The target is a DUF2291 domain-containing protein from Neisseriaceae.

Target sequence: MRKLLCGVLIALGLAACGKQEQQAPAVSEPASEAQVQSSYCPPPLGMTAETLLENIDAGLKSTGASARVINKEIVQNECGHDVMMVTDFGGVIIKIDDNQNVLSLAAGYEMTGNTVKDVAHALPAIQVMTSPYGRAKLGELAIGQDLLKALPEVLNAAARQQGEATQDIIRDGYKYSITVENRNVAFVVRKAE

Starting minibinder: MPADRYPNANEWFEAFLEYFESGEGIDVEEVRRDIDEAAEFFRDDPSGPMIIEMARFLLKQAA

Predicted structure:
Amino acid sequence: MRKLLCGVLIALGLAACGKQEQQAPAVSEPASEAQVQSSYCPPPLGMTAETLLENIDAGLKSTGASARVINKEIVQNECGHDVMMVTDFGGVIIKIDDNQNVLSLAAGYEMTGNTVKDVAHALPAIQVMTSPYGRAKLGELAIGQDLLKALPEVLNAAARQQGEATQDIIRDGYKYSITVENRNVAFVVRKAE
Amino acid sequence: MPADRYPNANEWFEAFLEYFESGEGIDVEEVRRDIDEAAEFFRDDPSGPMIIEMARFLLKQAA
Repeated sequence: MRKLLCGVLIALGLAACGKQEQQAPAVSEPASEAQVQSSYCPPPLGMTAETLLENIDAGLKSTGASARVINKEIVQNECGHDVMMVTDFGGVIIKIDDNQNVLSLAAGYEMTGNTVKDVAHALPAIQVMTSPYGRAKLGELAIGQDLLKALPEVLNAAARQQGEATQDIIRDGYKYSITVENRNVAFVVRKAE
Repeated sequence: MPADRYPNANEWFEAFLEYFESGEGIDVEEVRRDIDEAAEFFRDDPSGPMIIEMARFLLKQAA
């Protein structure tokens, strides 16, 4: 549960998990980020939090999977607030500004090493990630097909690269990132550029 | 989607998704057989097992 939230937080660039992955190594903060600016808030995606949450709920229900929201926390920050949800498959984080605009969406899960179980977690995560497009099933959307095709590629790349890999997809003004870090898989969408 | 027409599991999966996207008139038994054949054909493809499980899950949701 906590590890799933940590995996999604890392994908969002928030490394505040409080565990072994979070131990403040001498290089926990990149020099370039400390050099350039203070806080960075992603630009708005173009929809309200209410609309995105409705699309997430409808999309998850359409899968028929165990995609219940088990816990929800709201965390205030310099960009507005994050809604952090723990689900049966993994974690979901929505970054929202003070005007209720969605800034980014992330979903992730922890791999178990069992292909059937891992796919059963990956599919609802991808369904969440297609929610900026509405409520259609992930297989009916070009972005859903893009994410389905990319996931095996990123996992294979991670296996070759010490368990870490990322792949970006740009479509319709969105930038999707798929990141694998050890056993954590995270999808993030932000406005492109 | 005959497995032997595709050089790897990824390209087979693209064809599966295209067929599956149509949504109407899917012959579930025929598609399940195609998936079973692809599972054997691509068993040594590193992406094969995962792609096959994704295809099975999508078919089950459509049925």

All structures and effects on binding described here are computed predictions, not measurements.

Our model estimates that F13I+P49S+M54W diminishes binding. In the starting design, F13 on binder helix 1 rests against target L148. On helix 3, M54 lies against target V119 and P152, and P49 grazes target T115. The variant cannot be placed reliably on the target. A smaller residue at 13 or a bulky ring at 54 may spoil the fit, but their effects are not separable. The starting design remains the working design.

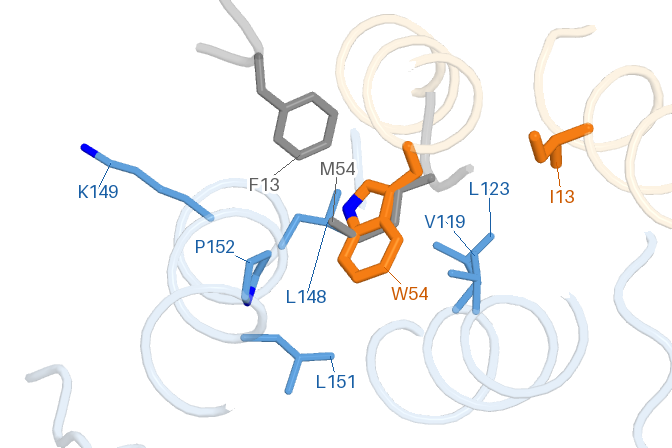
M54W and F13I near target V119, L148 and P152, with old side chains in gray, new ones in orange and target residues in blue. Only one of the repeated predictions is pictured each time, with dashes for its possible hydrogen bonds; a bond that most other predictions lack is treated as absent in the text.

The N10Q+E18S variant is predicted to far outperform the working design. On helix 1, N10 only brushes target E153, whereas the longer glutamine lies against it and hydrogen-bonds to the backbone of target K149. Binder M54 also gains target L123, while M50 loses target V119. Position 18 makes no lasting contact in either form, so the reach of Q10 is the likelier cause. Both mutations are carried forward.

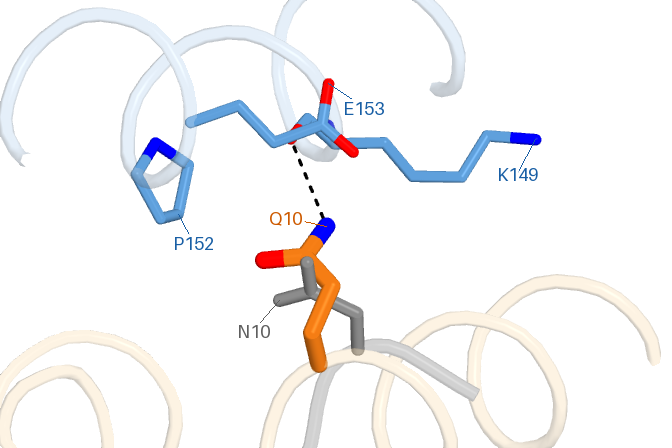
N10Q beside target K149, P152 and E153.

The M1L+R32E+P49E variant is expected to bind the target better. Positions 1 and 32, in a loop and helix 2, stay off the interface. E49 turns proline's glancing contact with target T115 into close packing and a hydrogen bond, plausibly because a carboxylate suits the threonine hydroxyl. Binder F20 gains target G139, F57 gains target P124, and Q61 bonds to target S62, although Q10 and L17 lose some packing. All three mutations join the working design.

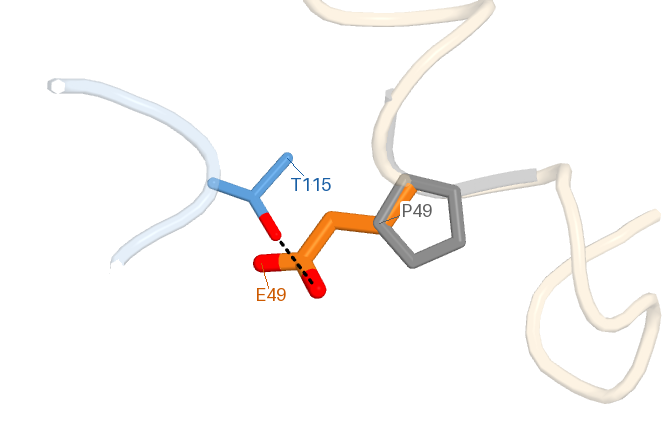
P49E beside target T115.

According to the prediction, Q10N+E53A+F57L makes the binder worse at holding the target. N10 gives up the bond to the target K149 backbone. On helix 3, A53 keeps target V119 but loses V116, and L57 touches target V119 and L123 where the ring spanned T63, L123 and P124. Binder Q61 also loses its bonds to target S62 and Q127. Each new side chain is smaller, so lost reach is a reasonable explanation, and none is kept.

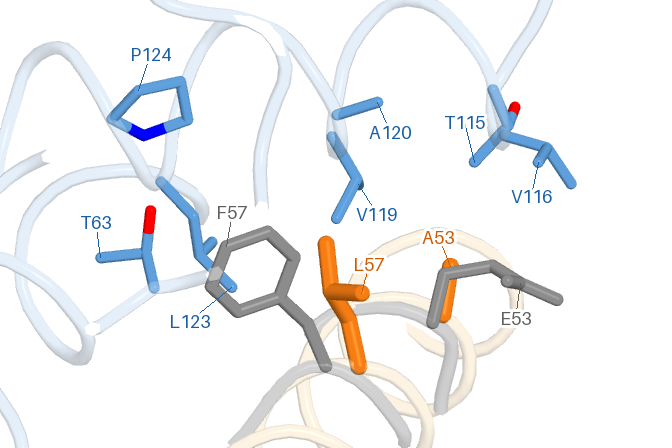
F57L and E53A near target T63, V116, V119, L123 and P124.

Modelled engagement of the target by the S18E+E21K+E49P variant wanes sharply. Position 18 still has no stable contact, and K21 on helix 1 sits more closely against target Q145 than glutamate does. Proline at 49 forfeits the hydrogen bond to target T115, and binder F20 leaves target G139. The lost bond is the clearest suspect, though the charge changes may contribute. The working design stands.

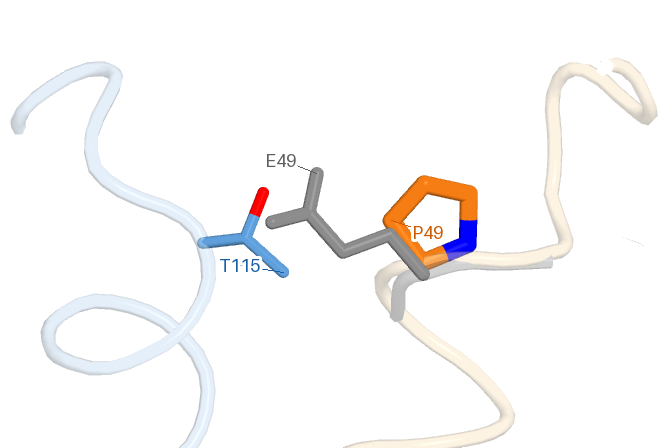
E49P beside target T115.

Our model estimates that E53V+Q61M weakens binding. V53 keeps target V116 and V119 and adds T115. Near the end of helix 3, Q61 hydrogen-bonds to target S62 and Q127 and, through its own backbone, to K137. M61 trades these bonds for packing with target T63 and L138, while binder F57 slips off target T63 and P124. Methionine's greasy side chain seems a poor substitute for an amide here. Neither mutation is retained.

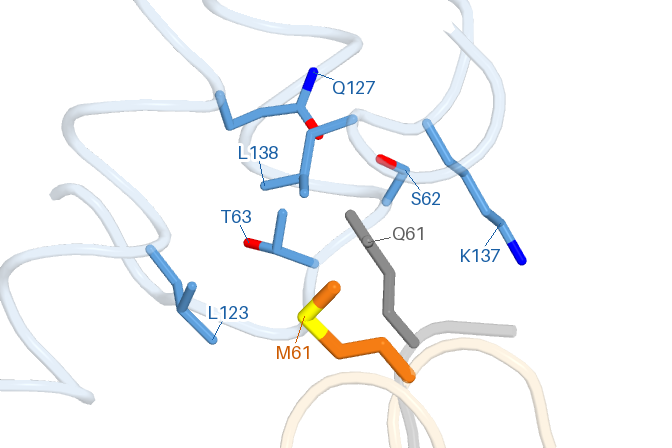
Q61M among target S62, T63, Q127, K137 and L138.

Predicted binding of the F20L+E49P+E53A variant falls far short of the working design. L20 on helix 1 no longer reaches target G139, P49 loses the bond to target T115, and A53 loses target V116. Further along helix 3, F57 and Q61 also shed contacts. This second large drop with E49P strengthens the case for glutamate without isolating it, and the variant is set aside.

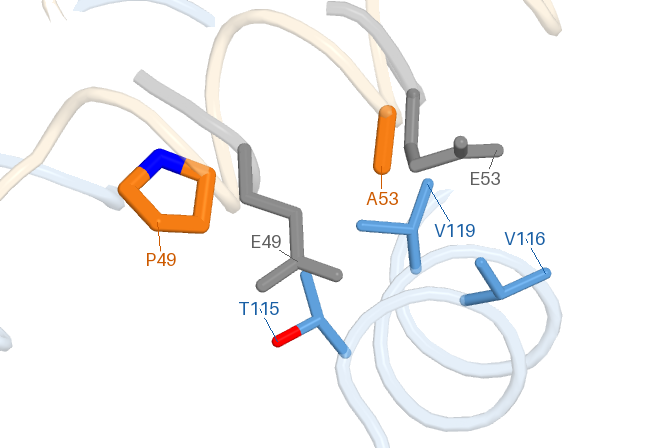
E53A and E49P facing target T115, V116 and V119.

The E14D+E21G variant is expected to bind the target about as well as the working design, which stays unchanged. D14 on helix 1 still lies against target K149, keeping a negative charge beside the lysine. G21, like the glutamate it replaces, only skims the surface near target Q145. Binder F20 loses target G139 and L17 regains target L148 with no net effect, suggesting that the G139 contact is dispensable.

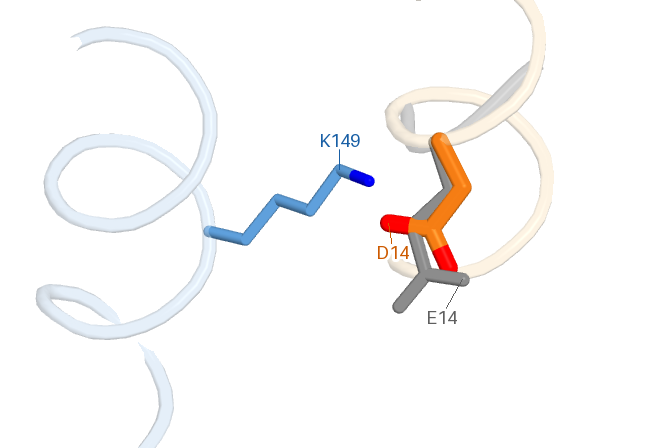
E14D beside target K149.

According to the prediction, M50W+M54I makes the binder much worse at holding the target. M50 lies against target L151, P152 and L155, whereas W50 loses P152 and spreads onto T115, D118 and V119. I54 keeps target V119 but loses L123 and P152, and binder F57 moves off target T63 and P124. A bulky ring and a shorter, branched residue may together unseat helix 3, despite tryptophan's broader contact. Both methionines stay.

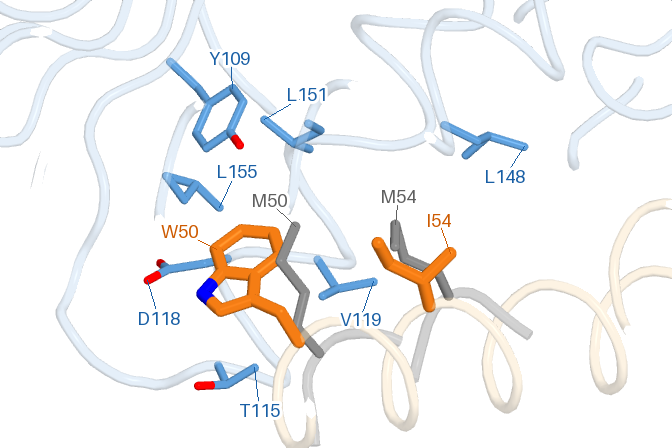
M50W and M54I near target T115, D118, V119, L151 and L155.

Modelled engagement by the M50L+E53V variant is essentially unchanged. L50 keeps target P152 and exchanges L151 and L155 for T115, while V53 covers target T115, V116 and V119. Binder M54 shifts from target L123 and P152 to L148, and F57 loses target T63. This hydrophobic patch apparently accepts some rearrangement among moderately sized aliphatic side chains. The result also points to Q61M as the likelier liability in E53V+Q61M. The working design is kept.

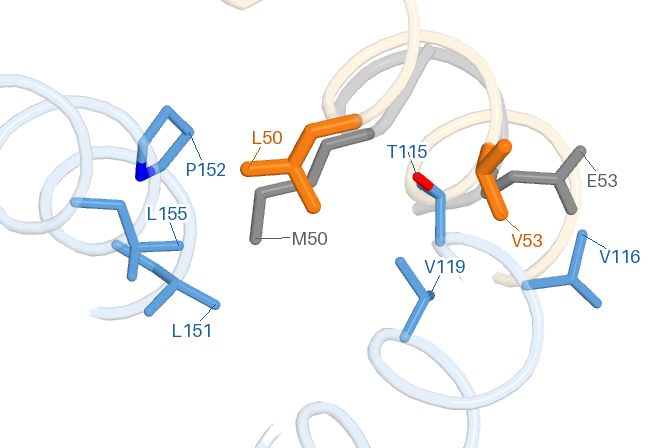
M50L and E53V near target T115, V116, V119, L151, P152 and L155.

Our model estimates that F57M+Q61M greatly diminishes binding. M57 keeps target L123 but moves from T63 and P124 toward V119 and A120. M61 touches target T63 and retains its backbone bond to target K137, yet loses the side-chain bonds to target S62 and Q127. The broad ring and its polar neighbor probably secure this end of helix 3 together, and both remain.

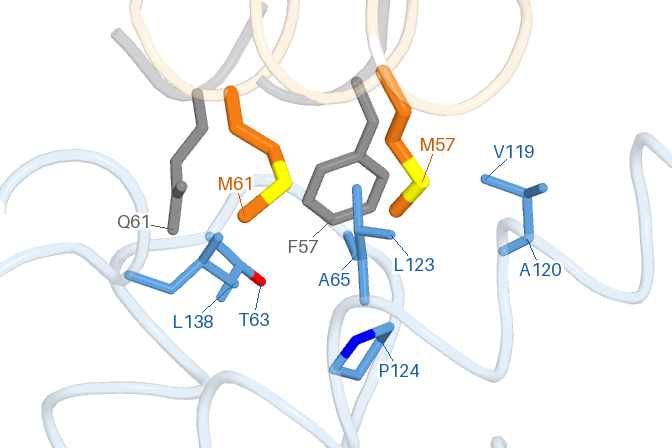
Q61M and F57M near target T63, V119, A120, L123, P124 and L138.

The E21V+L58E variant is predicted to underperform the working design by a wide margin. Position 21 remains only lightly in touch with target Q145. L58 on helix 3 nestles among target L123, L138 and L148, but E58 keeps only L148, and binder M54 and F57 lose contacts too. Placing a charge among leucines, where it sheds water without gaining a partner, is the likely cost. The variant is not adopted.

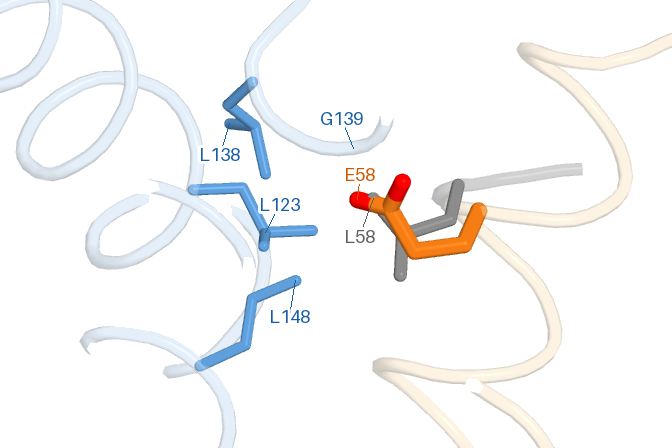
L58E among target L123, L138, G139 and L148.

The F13Y+E14Q variant is expected to bind the target far worse. It adds a hydroxyl to the ring that meets target L148 and removes the negative charge beside target K149. No dependable complex emerges, so there are no new contacts to explain the loss. Either an ill-fitting hydroxyl or weaker charge attraction could be responsible, and F13 and E14 stay.

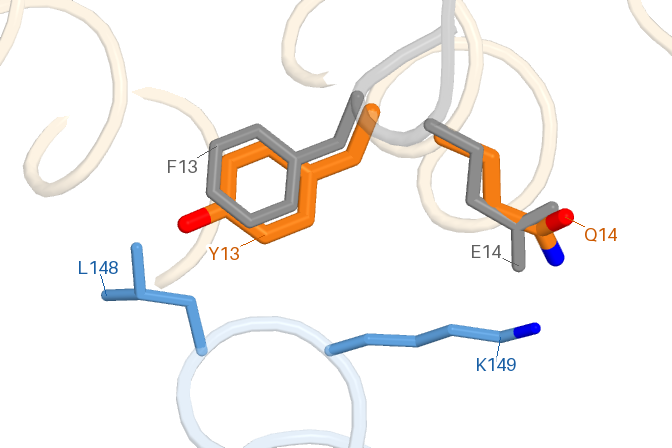
F13Y and E14Q beside target L148 and K149.

According to the prediction, L17H+M50W+F57L makes the binder far worse at holding the target. L17 on helix 1 lies against target Q145 and K149, and its backbone hydrogen-bonds to Q145. The variant puts a polar ring there and repeats mutations at 50 and 57 seen in other weakened variants. Its placement on the target is too uncertain to apportion blame, and it is dropped.

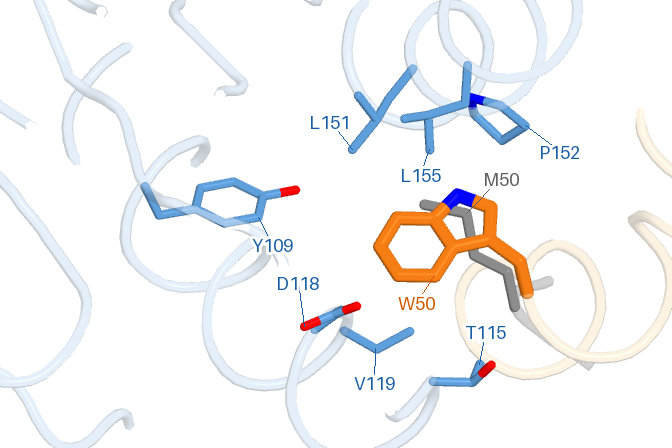
M50W near target T115, V119, L151, P152 and L155.

Modelled engagement by the L17Q+M50E variant falls steeply, and the model finds no convincing arrangement of the complex. Q17 puts an amide where leucine meets target Q145 and K149, and E50 puts a charge where methionine meets target L151, P152 and L155. Losing hydrophobic packing on both helices is a plausible cause. Neither mutation is kept.

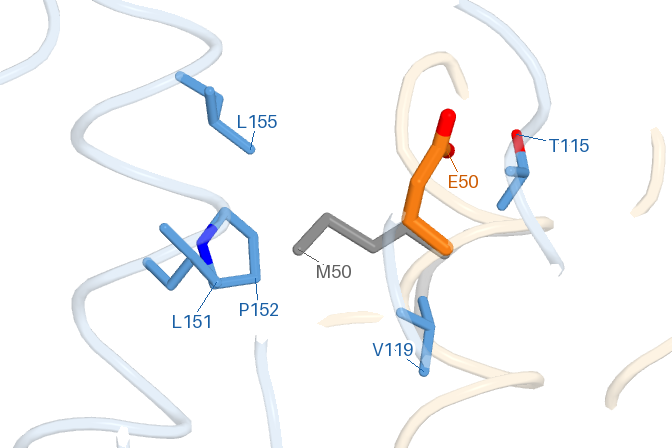
M50E near target V119, L151, P152 and L155, with the variant laid onto the working design's pose.

The best design overall carries M1L+N10Q+E18S+R32E+P49E. It has a confidently modelled interface and is predicted to bind far better than the starting design.

Final sequence: LPADRYPNAQEWFEAFLSYFESGEGIDVEEVERDIDEAAEFFRDDPSGEMIIEMARFLLKQAA

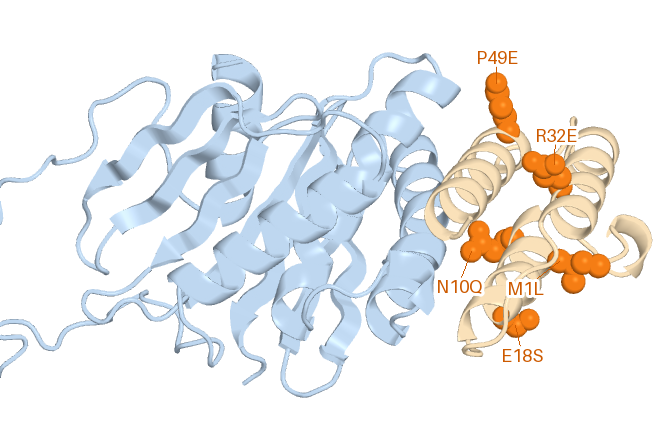
The final complex, with the target in pale blue, the binder in pale orange and side chains that differ from the start as orange spheres.

The predictions favor a binder that covers the target's hydrophobic helical surface with helices 1 and 3 and hydrogen-bonds around its edges, though every inference rests on combined mutations. The nonpolar center calls for F13 against target L148, L17 along target Q145 and K149, methionine or leucine at 50 near target P152, and a flexible M54 near target V119. It also favors F57 across target L123 and P124, and L58 among target L123, L138 and L148.

At the edges, the favored residues are Q10 for the target K149 backbone, E49 for target T115, and Q61 for target S62 and Q127. S47 bonds to target N156, but its importance is untested. Position 14 accepts either acidic residue beside target K149, position 53 accepts glutamate or valine over target V116 and V119, and position 21 tolerates glycine.

The predictions argue against charges at 50 or 58, polar residues at 13 or 17, and tryptophan at 50 or 54. They also disfavor proline at 49, alanine at 53, loss of the ring at 57, and methionine in place of the hydrogen-bonding Q61.